Substitutions in an antibody Fv against a bacterial glyoxalase

An arginine on a strand of the target, a bacterial glyoxalase, meets an aromatic ring, a backbone hydrogen bond and a nearby positive charge from the starting antibody's light chain. The heavy chain covers the adjoining loops and part of a helix.

Target sequence: MKLNAGIITSKLDETKKFYRDVLGFGVRFESDWYILLHTPDGNDEIAFLQPEHPGQAPVFQPAFNGKGVFLTIEVEDVDAEYKRIKELKIPVVVELKNEDWGDRHFAVVDPNGIGIDFVKHTAPGS

Starting Fv: VH: EVKLLESGGGLVQPGGSQKLSCAASGFTFSDYEMSWVRQAPGKGLEWIGEINPVNGFTNYTPSLKDKFIISRDNAKNTLYLQMSKVRSEDTALYYCARNYNSRADYWGQGTTLTVSS VL: DIVMTQAAFSNPVTLGTSASISCRSSKSALKFKGIVFLYWYLQKPGQSPQLLIYQGSSRASGVPDRFSSSGSGTDFTLRISRVEAEDVGVYYCAQSKEFPYTFGGGTKLEIK

Modelled complex:
């Protein structure tokens, strides 16, 4: 069993540009109403779709409302990733820090309002 | 016009190292994944790997992963293939290719690596 | 790894007739309804490979409409109507559904 998320948004071009140019995702498939993106290593995917597409069942037509979804991206070197993101001048909404539960992370926001949390997991309180 | 020109092939001894280059022109190099594909004499195509234009992340055919290192210099519009510990089965024509939406839409003419004792 | 399987040779064909080249993937090349991660490349004698068909059935720029591809998830056929002398070469199927990307072994098309 494999899983990917589909986000229904009218901002396909902006979303593709952000995920490709800022996050380094690849484009696996693209049409005028559907984009399938993959992580740099190709192991994980996320899709973005135009709202109200007549070829979609009604449950898949309403647009994402911009709230309540975030993505966790585990990276080997979160400090290097933070430096790269700052060099691109992307606004950081959670500054790089250590959390009490062991994560070292920072976060940005995609064009749709989805939080992107870059994380290195570590042992709590070590 | 998109152009890809490989270089750096030649004769190498077994166990040796070699670095191949691919000079790109006619497109915005930093917008595209780039890949290496090889073809042993009389054989089919073998995908070596691909490099991401943004963060330099590389994907390899697993059997080649620790032997070959793909890198790129976006300022020089150049793709590289560093090979180490080469063996006779690495003798091949090495192609540089531009990837767009998961397909190799332009290919260079290739450069030949010959590994012989 | 997804293994792409092709016969090494097709039967030699007479100019102007149809040819078919088969490809089988060890895993479905479908990802989403209507999306096919199956590709065809042609390598003419002494030349580099060139993209012929992408995403199952779409022709690359400059590829004549006598080339077509069809298939059912794991079994694919490239069909060449009205074969011309310039069609001689080795045809490779490939997948880009997942890394590592893989090619079939190639099928050589010969003219009688």
């Amino acid at each position: 069993m494999k899983l990917n998320a589909g986000i229904i948004t009218s901002k396909l071009d902006e979303t593709k540009k952000f995920y490709r140019d800022v996050l380094g995702f690849g484009v696996r498939f693209e049409s005028d109403w559907y984009i399938l993106l993959h992580t740099p290593d190709g192991n994980d995917e996320i899709a973005f779709l135009q709202p109200e597409h007549p070829g979609q069942a009604p449950v898949f037509q309403p647009a994402f409302n911009g709230k309540g979804v975030f993505l966790t991206i585990e990276v080997e070197d979160v400090d290097a990733e933070y430096k790269r993101i700052k060099e691109l001048k992307i606004p950081v909404v959670v500054e790089l820090k250590n959390e009490d539960w062991g994560d070292r992370h920072f976060a940005v926001v995609d064009p749709n309002g989805i939080g992107i949390d870059f994380v290195k997991h570590t042992a709590p309180g070590s | 016009e998109v152009k890809l020109l490989e270089s750096g092939g030649g004769l190498v001894q077994p166990g040796g190292s070699q670095k191949l280059s691919c000079a790109a022109s006619g497109f915005t190099f930093s917008d595209y994944e780039m890949s290496w594909v090889r073809q042993a004499p009389g054989k089919g195509l073998e995908w070596i790997g691909e490099i991401n234009p943004v963060n330099g992340f590389t994907n390899y055919t697993p059997s080649l992963k620790d032997k070959f290192i793909i890198s790129r210099d976006n300022a020089k519009n150049t793709l590289y293939l560093q090979m180490s510990k080469v063996r006779s089965e690495d003798t091949a024509l090495y192609y540089c290719a531009r990837n767009y939406n998961s397909r190799a839409d332009y290919w260079g003419q290739g450069t030949t690596l010959t590994v012989s004792s | 790894d997804i293994v792409m399987t092709q016969a090494a040779f097709s039967n030699p064909v007479t100019l102007g007739t149809s040819a078919s080249i088969s490809c089988r993937s060890s895993k479905s090349a479908l990802k989403f309804k209507g999306i096919v991660f199956l590709y065809w490349y042609l390598q003419k004698p002494g030349q580099s490979p060139q993209l012929l068909i992408y995403q199952g059935s779409s022709r690359a720029s400059g590829v004549p409409d006598r080339f077509s591809s069809s298939g059912s998830g794991t079994d694919f056929t490239l069909r060449i109507s009205r074969v011309e002398a310039e069609d001689v070469g080795v045809y490779y199927c490939a997948q880009s559904k997942e890394f590592p990307y893989t090619f079939g072994g190639g099928t050589k098309l010969e003219i009688k």

All structures and outcomes here are computed, with each effect inferred from how a model scores the interface. Numbering runs sequentially along each chain, not by an antibody scheme. Each mutant is made from and compared with the baseline, the best design so far.

1. What do light-chain Q55→L and F99→I do together? Q55 lies against target F29, and F99 against target H38, D41 and G42. Prediction: The mutant scores far below the baseline. No reliable complex emerges, so contacts cannot show whether losing the amide or the ring matters more.

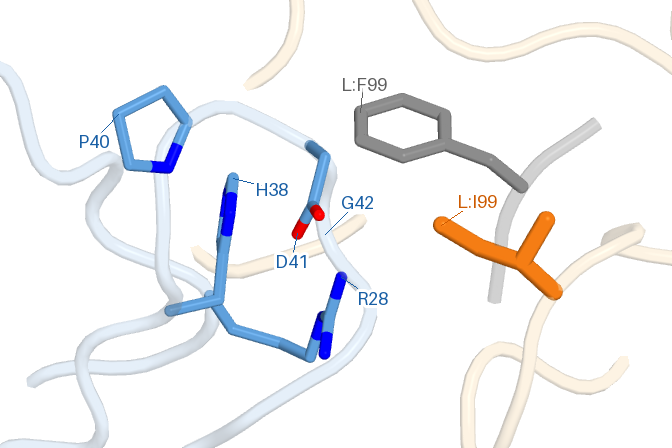
Light-chain F99→I near target H38, D41 and G42, with the old side chain gray, the new one orange and target residues blue. In every panel, a dashed line is a polar contact in that particular model; some don't hold up in repeat predictions, and the text doesn't count them.

2. How do light-chain F37→M and F99→M fare? The first ring rests on target R28 and F29, the second on target H38, D41 and G42. Prediction: The pair underperforms in silico, and its placement is uncertain. Flexible methionines may replace flat rings poorly, though either substitution could be responsible.

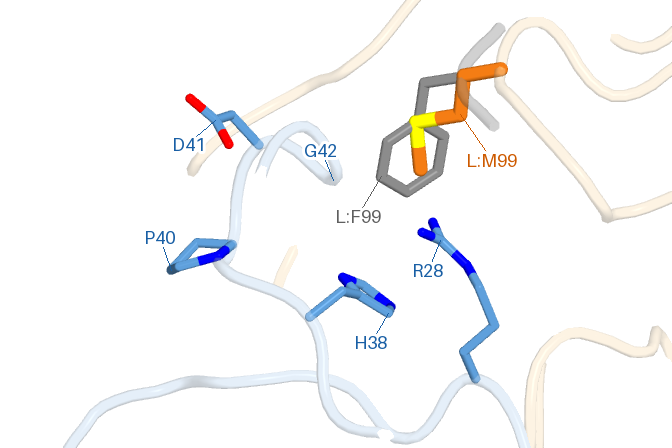
Light-chain F99→M near target H38, D41 and G42.

3. What follows from heavy-chain N101→H? This CDR-H3 asparagine touches target V27 and hydrogen-bonds to target E30. Prediction: The mutant ranks lower. The model cannot place it confidently; histidine can form hydrogen bonds, but may not reproduce the amide's geometry.

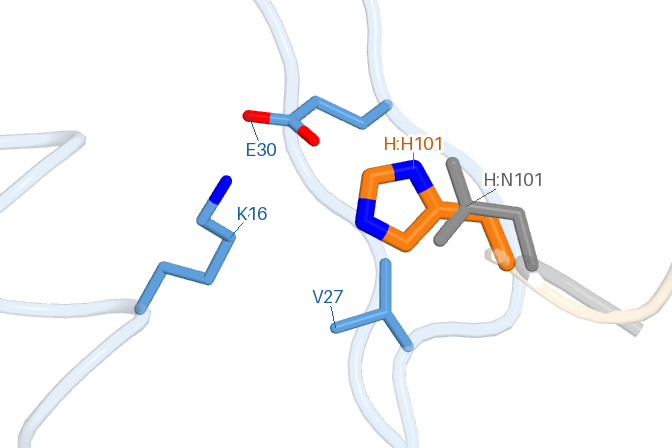
Heavy-chain N101→H beside target V27 and E30.

4. What is the effect of heavy-chain S102→L? The serine hydrogen-bonds to the backbone of target V27. Prediction: The effect is strongly negative. There is no dependable structure, but leucine may be too bulky so close to the target's strand.

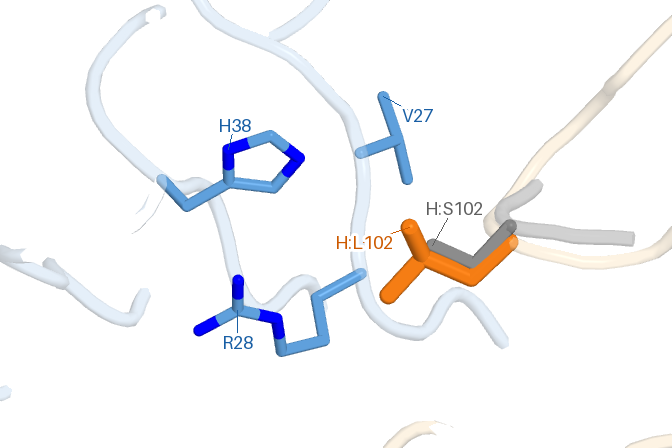
Heavy-chain S102→L with target V27, R28 and H38.

5. How do light-chain K97→V and F99→L compare with the baseline? In CDR-L3, the K97 backbone hydrogen-bonds to target R28, while F99 meets target H38, D41 and G42. Prediction: The mutant is inferior by the score. Its position is unresolved, leaving an altered loop shape and the missing ring as possible causes.

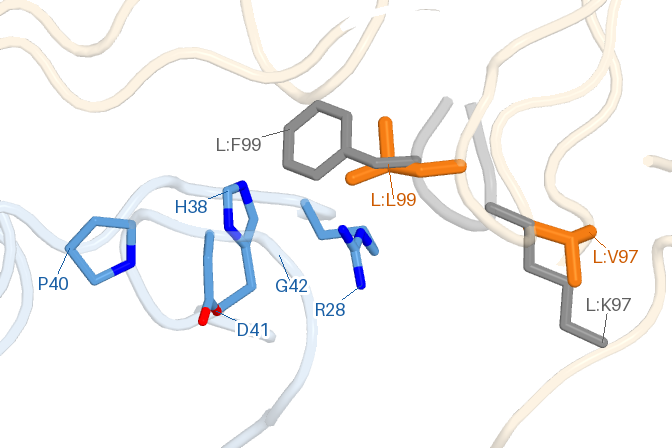
Light-chain K97→V and F99→L near target R28, H38 and D41.

6. What happens with heavy-chain F57→W? This CDR-H2 ring sits against target loop residues P40 and D41. Prediction: Tryptophan scores below phenylalanine. No convincing arrangement is found, perhaps because the larger ring system fits the loop poorly.

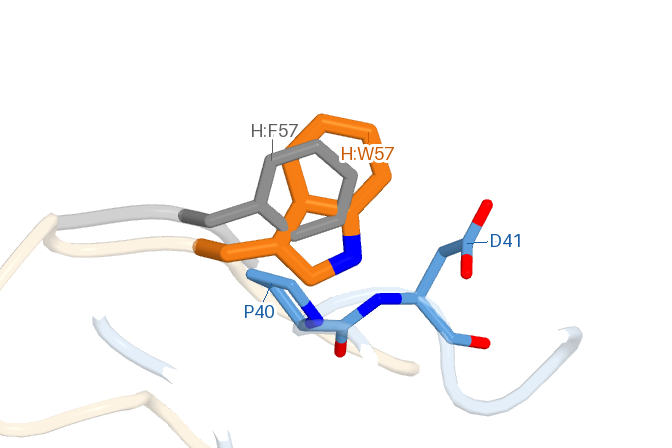
Heavy-chain F57→W beside target P40 and D41.

7. Where do heavy-chain V54→L and light-chain S96→R rank? The valine contacts target D21 and G24, and the serine grazes target R28. Prediction: They rank lower, with no trustworthy geometry. Leucine might crowd the helix end, or the new arginine might repel target R28.

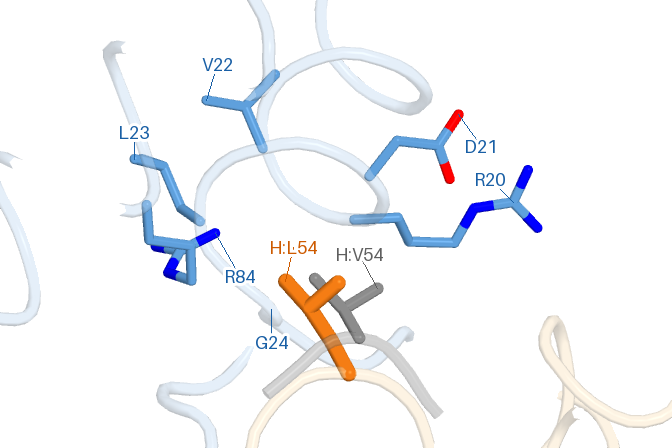
Heavy-chain V54→L near target R20, D21 and G24.

8. What comes of pairing heavy-chain N101→V with light-chain F99→I? The asparagine engages target V27 and E30, and the ring covers target H38, D41 and G42. Prediction: The pair underperforms by a wide margin, and the starting design remains the baseline. The interface is uncertain, but losing a polar amide, a ring or both could account for the drop.

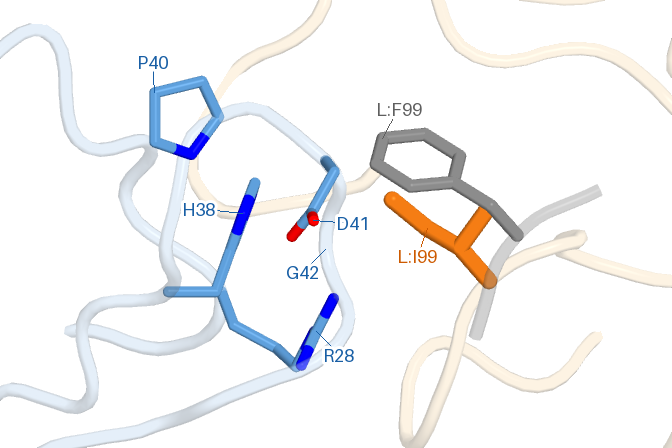
Light-chain F99→I with target H38, D41 and G42.

9. What do heavy-chain F57→Y and light-chain S96→G do together? The phenylalanine rests on target P40 and D41, while the serine only brushes target R28. Prediction: The mutant ranks far higher and becomes the baseline. Both positions keep much the same contacts, and the changes lie elsewhere. Heavy-chain Y100 now meets target E30, heavy-chain V54 trades target G24 for R20, and heavy-chain N55 replaces heavy-chain N52 in hydrogen-bonding to the target G24 backbone. Heavy-chain S102 loses its bond to target V27. The loops may have settled differently, but neither substitution can be credited alone.

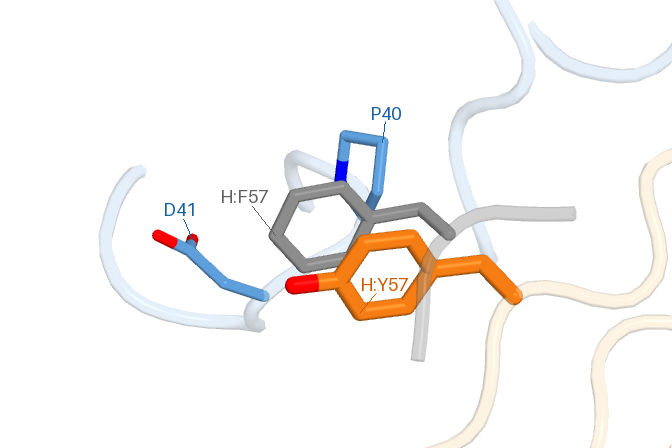
Heavy-chain F57→Y beside target P40 and D41.

10. How do light-chain V36→I and F99→Y fare? V36 has no consistent target contact, and F99 now touches target H38 and G42. Prediction: The mutant scores about level and is not kept. Isoleucine still finds no steady partner, tyrosine adds target D41, and light-chain K31 comes near the like charge of target R28. Retaining a ring may explain the tolerance.

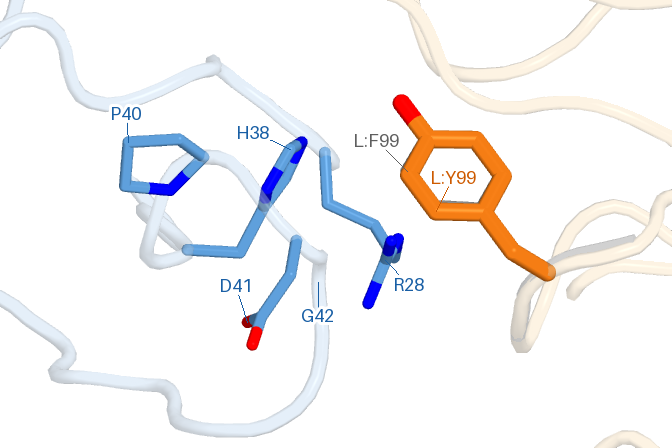
Light-chain F99→Y near target H38, D41 and G42.

11. What follows from heavy-chain D31→W? This CDR-H1 aspartate makes only glancing contact with target R20. Prediction: The mutant is far inferior by the score and cannot be placed reliably. So faint a contact hardly explains this, although attraction between the acid and the arginine, or limited room, may matter.

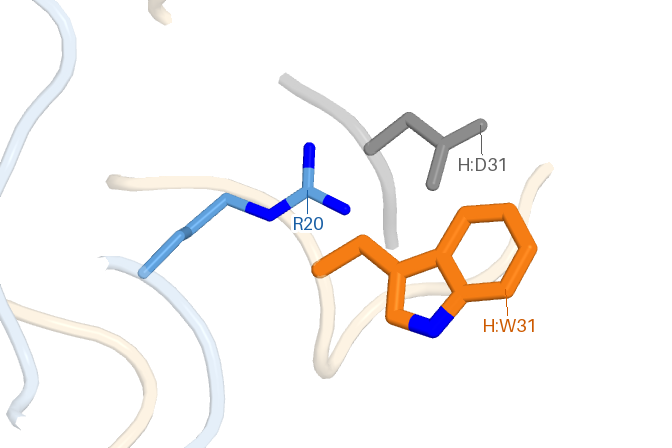
Heavy-chain D31→W beside target R20.

12. What is the effect of heavy-chain Y100→M? The tyrosine lies against target E30. Prediction: The effect is large and negative. Methionine makes no lasting contact, and neighbouring heavy-chain N101 loses its packing on target F29 and its bond to the target E30 backbone. The bond to target G24 also reverts from heavy-chain N55 to N52. The ring probably helps hold CDR-H3 against the strand.

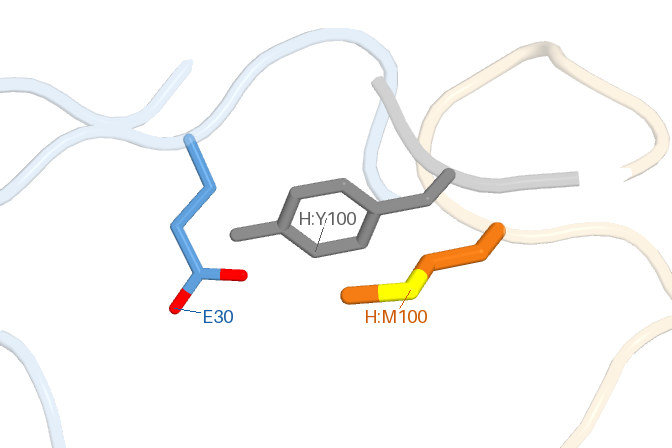
Heavy-chain Y100→M beside target E30.

13. Where do heavy-chain N55→S and Y57→N rank? N55 hydrogen-bonds to the target G24 backbone, and Y57 covers target P40 and D41. Prediction: They roughly tie with the baseline, which stays. Serine only skims target G24, the new asparagine takes over the backbone bond, and heavy-chain N59 loses its packing on target D41. The relocated bond may offset some of the losses.

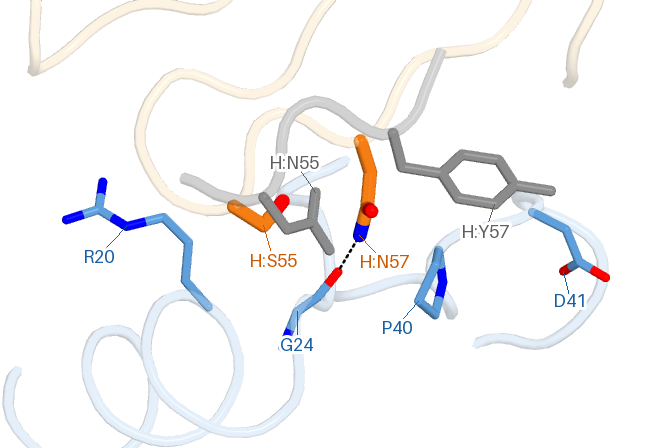
Heavy-chain N55→S and Y57→N with target G24, P40 and D41.

14. What does light-chain F99→Y do alone? The phenylalanine contacts target H38 and G42. Prediction: The score is essentially unchanged, and the baseline stands. Tyrosine keeps those contacts, while light-chain F32 loses touch with target Y34. The added hydroxyl seems to offer little.

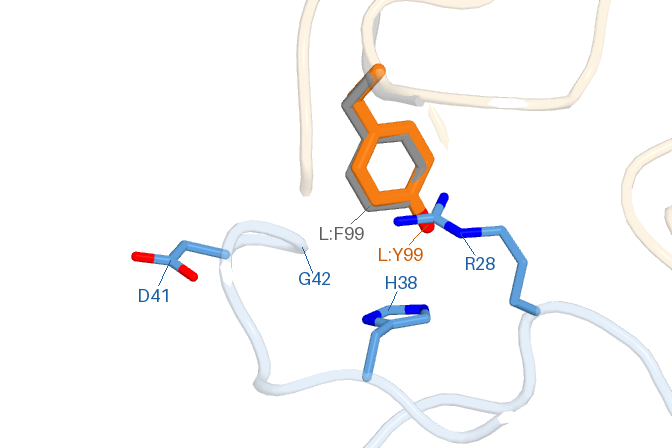
Light-chain F99→Y with target R28, H38, D41 and G42.

15. What happens with heavy-chain Y100→S and N101→Y? Y100 touches target E30, while N101 lies against target F29 and E30 and bonds to the latter's backbone. Prediction: The mutant scores far below the baseline. No credible complex forms in the model; moving the ring along one position probably disrupts the fit of CDR-H3.

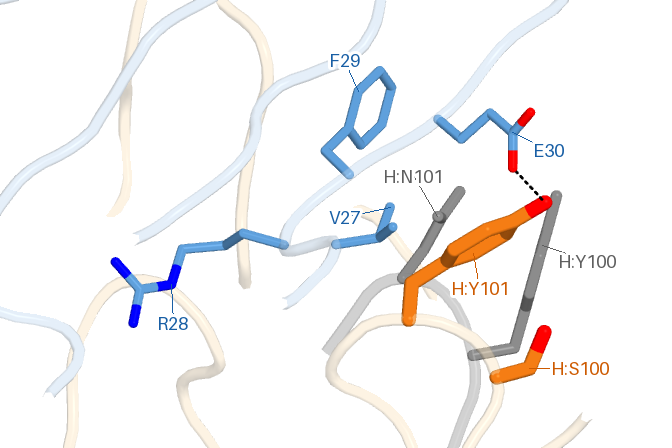
Heavy-chain Y100→S and N101→Y along target V27, R28, F29 and E30.

16. What comes of pairing heavy-chain N55→S with light-chain K33→F? The asparagine bonds to the target G24 backbone, and the CDR-L1 lysine scarcely reaches target W33 and Q56. Prediction: The pair outperforms the baseline in silico and is carried forward. The new ring nestles against target W33, Y34, L49 and Q56, while light-chain F32 leaves target Y34 and the serine only grazes target G24. Covering this largely hydrophobic patch is the likelier source of the gain, though K33→F is not tested alone.

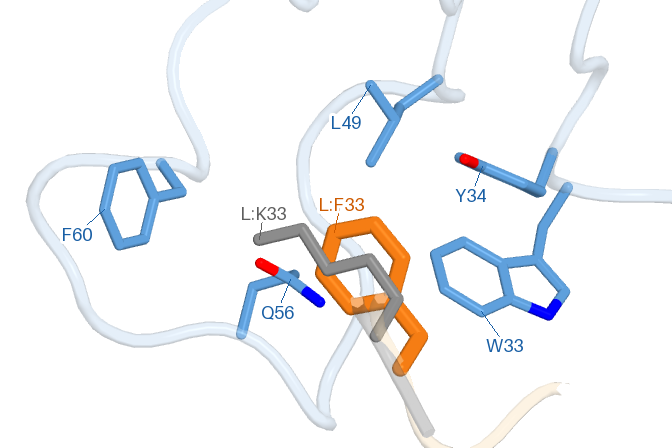
Light-chain K33→F near target W33, Y34, L49 and Q56.

17. How does heavy-chain N52→L fare? In the baseline, this asparagine hydrogen-bonds to the backbone of target F25. Prediction: Leucine is superior by the score and is kept. It fits against target G26, H38 and P40. Heavy-chain E33 and S55 gain bonds to the backbones of target V27 and G24, respectively, and heavy-chain P53 replaces V54 against target R20. Nonpolar packing and the neighbouring bonds apparently outweigh the lost amide.

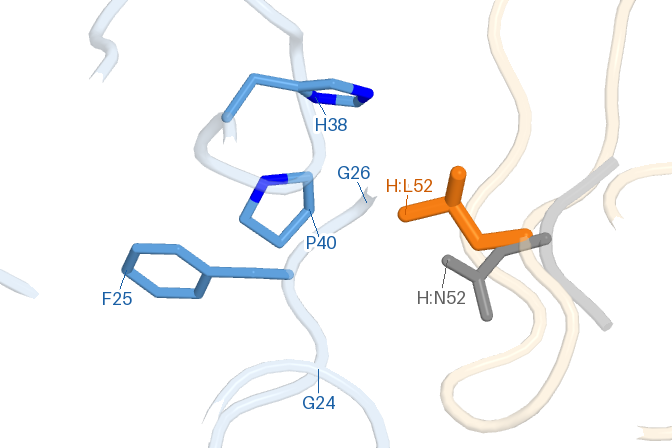
Heavy-chain N52→L with target F25, G26, H38 and P40.

The best design overall is mutant 17, which scores far above the start. It carries heavy-chain N52→L, N55→S and F57→Y, with light-chain K33→F and S96→G, and its interface is modelled with confidence.

Final Fv: VH: EVKLLESGGGLVQPGGSQKLSCAASGFTFSDYEMSWVRQAPGKGLEWIGEILPVSGYTNYTPSLKDKFIISRDNAKNTLYLQMSKVRSEDTALYYCARNYNSRADYWGQGTTLTVSS VL: DIVMTQAAFSNPVTLGTSASISCRSSKSALKFFGIVFLYWYLQKPGQSPQLLIYQGSSRASGVPDRFSSSGSGTDFTLRISRVEAEDVGVYYCAQGKEFPYTFGGGTKLEIK

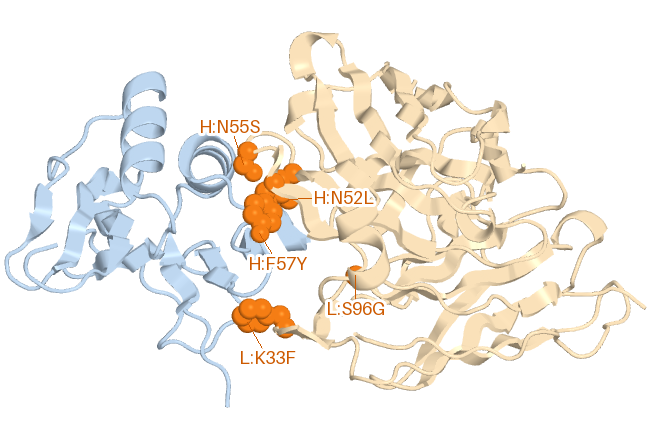
The whole final complex, with the target pale blue, the binder pale orange and side chains that differ from the start as orange spheres.

Along the target strand from V27 to E30, the predictions favor a ring followed by compact polar residues: heavy-chain Y100, N101 and S102. In the final model, the latter two bond to the backbones of target E30 and R28. Light-chain F37 packs against target R28 and F29, and light-chain Y101 hydrogen-bonds to that arginine.

Around the strand, they favor nonpolar packing: leucine at heavy-chain 52 and, probably, phenylalanine at light-chain 33 for the patch around target W33 and Y34. Either phenylalanine or tyrosine suits light-chain 99. Heavy-chain Y57 and light-chain G96 are favored as a pair, although heavy-chain N57 is tolerated alongside S55. Complementary charges complete the modelled interface, with salt bridges from heavy-chain D31 to target R20 and from light-chain K31 to target E45.

The predictions argue against tryptophan at heavy-chain 31 or 57, leucine at heavy-chain 102, and every tested replacement of heavy-chain Y100 or N101. They also disfavor aliphatic side chains at light-chain 99, though that evidence comes entirely from paired substitutions.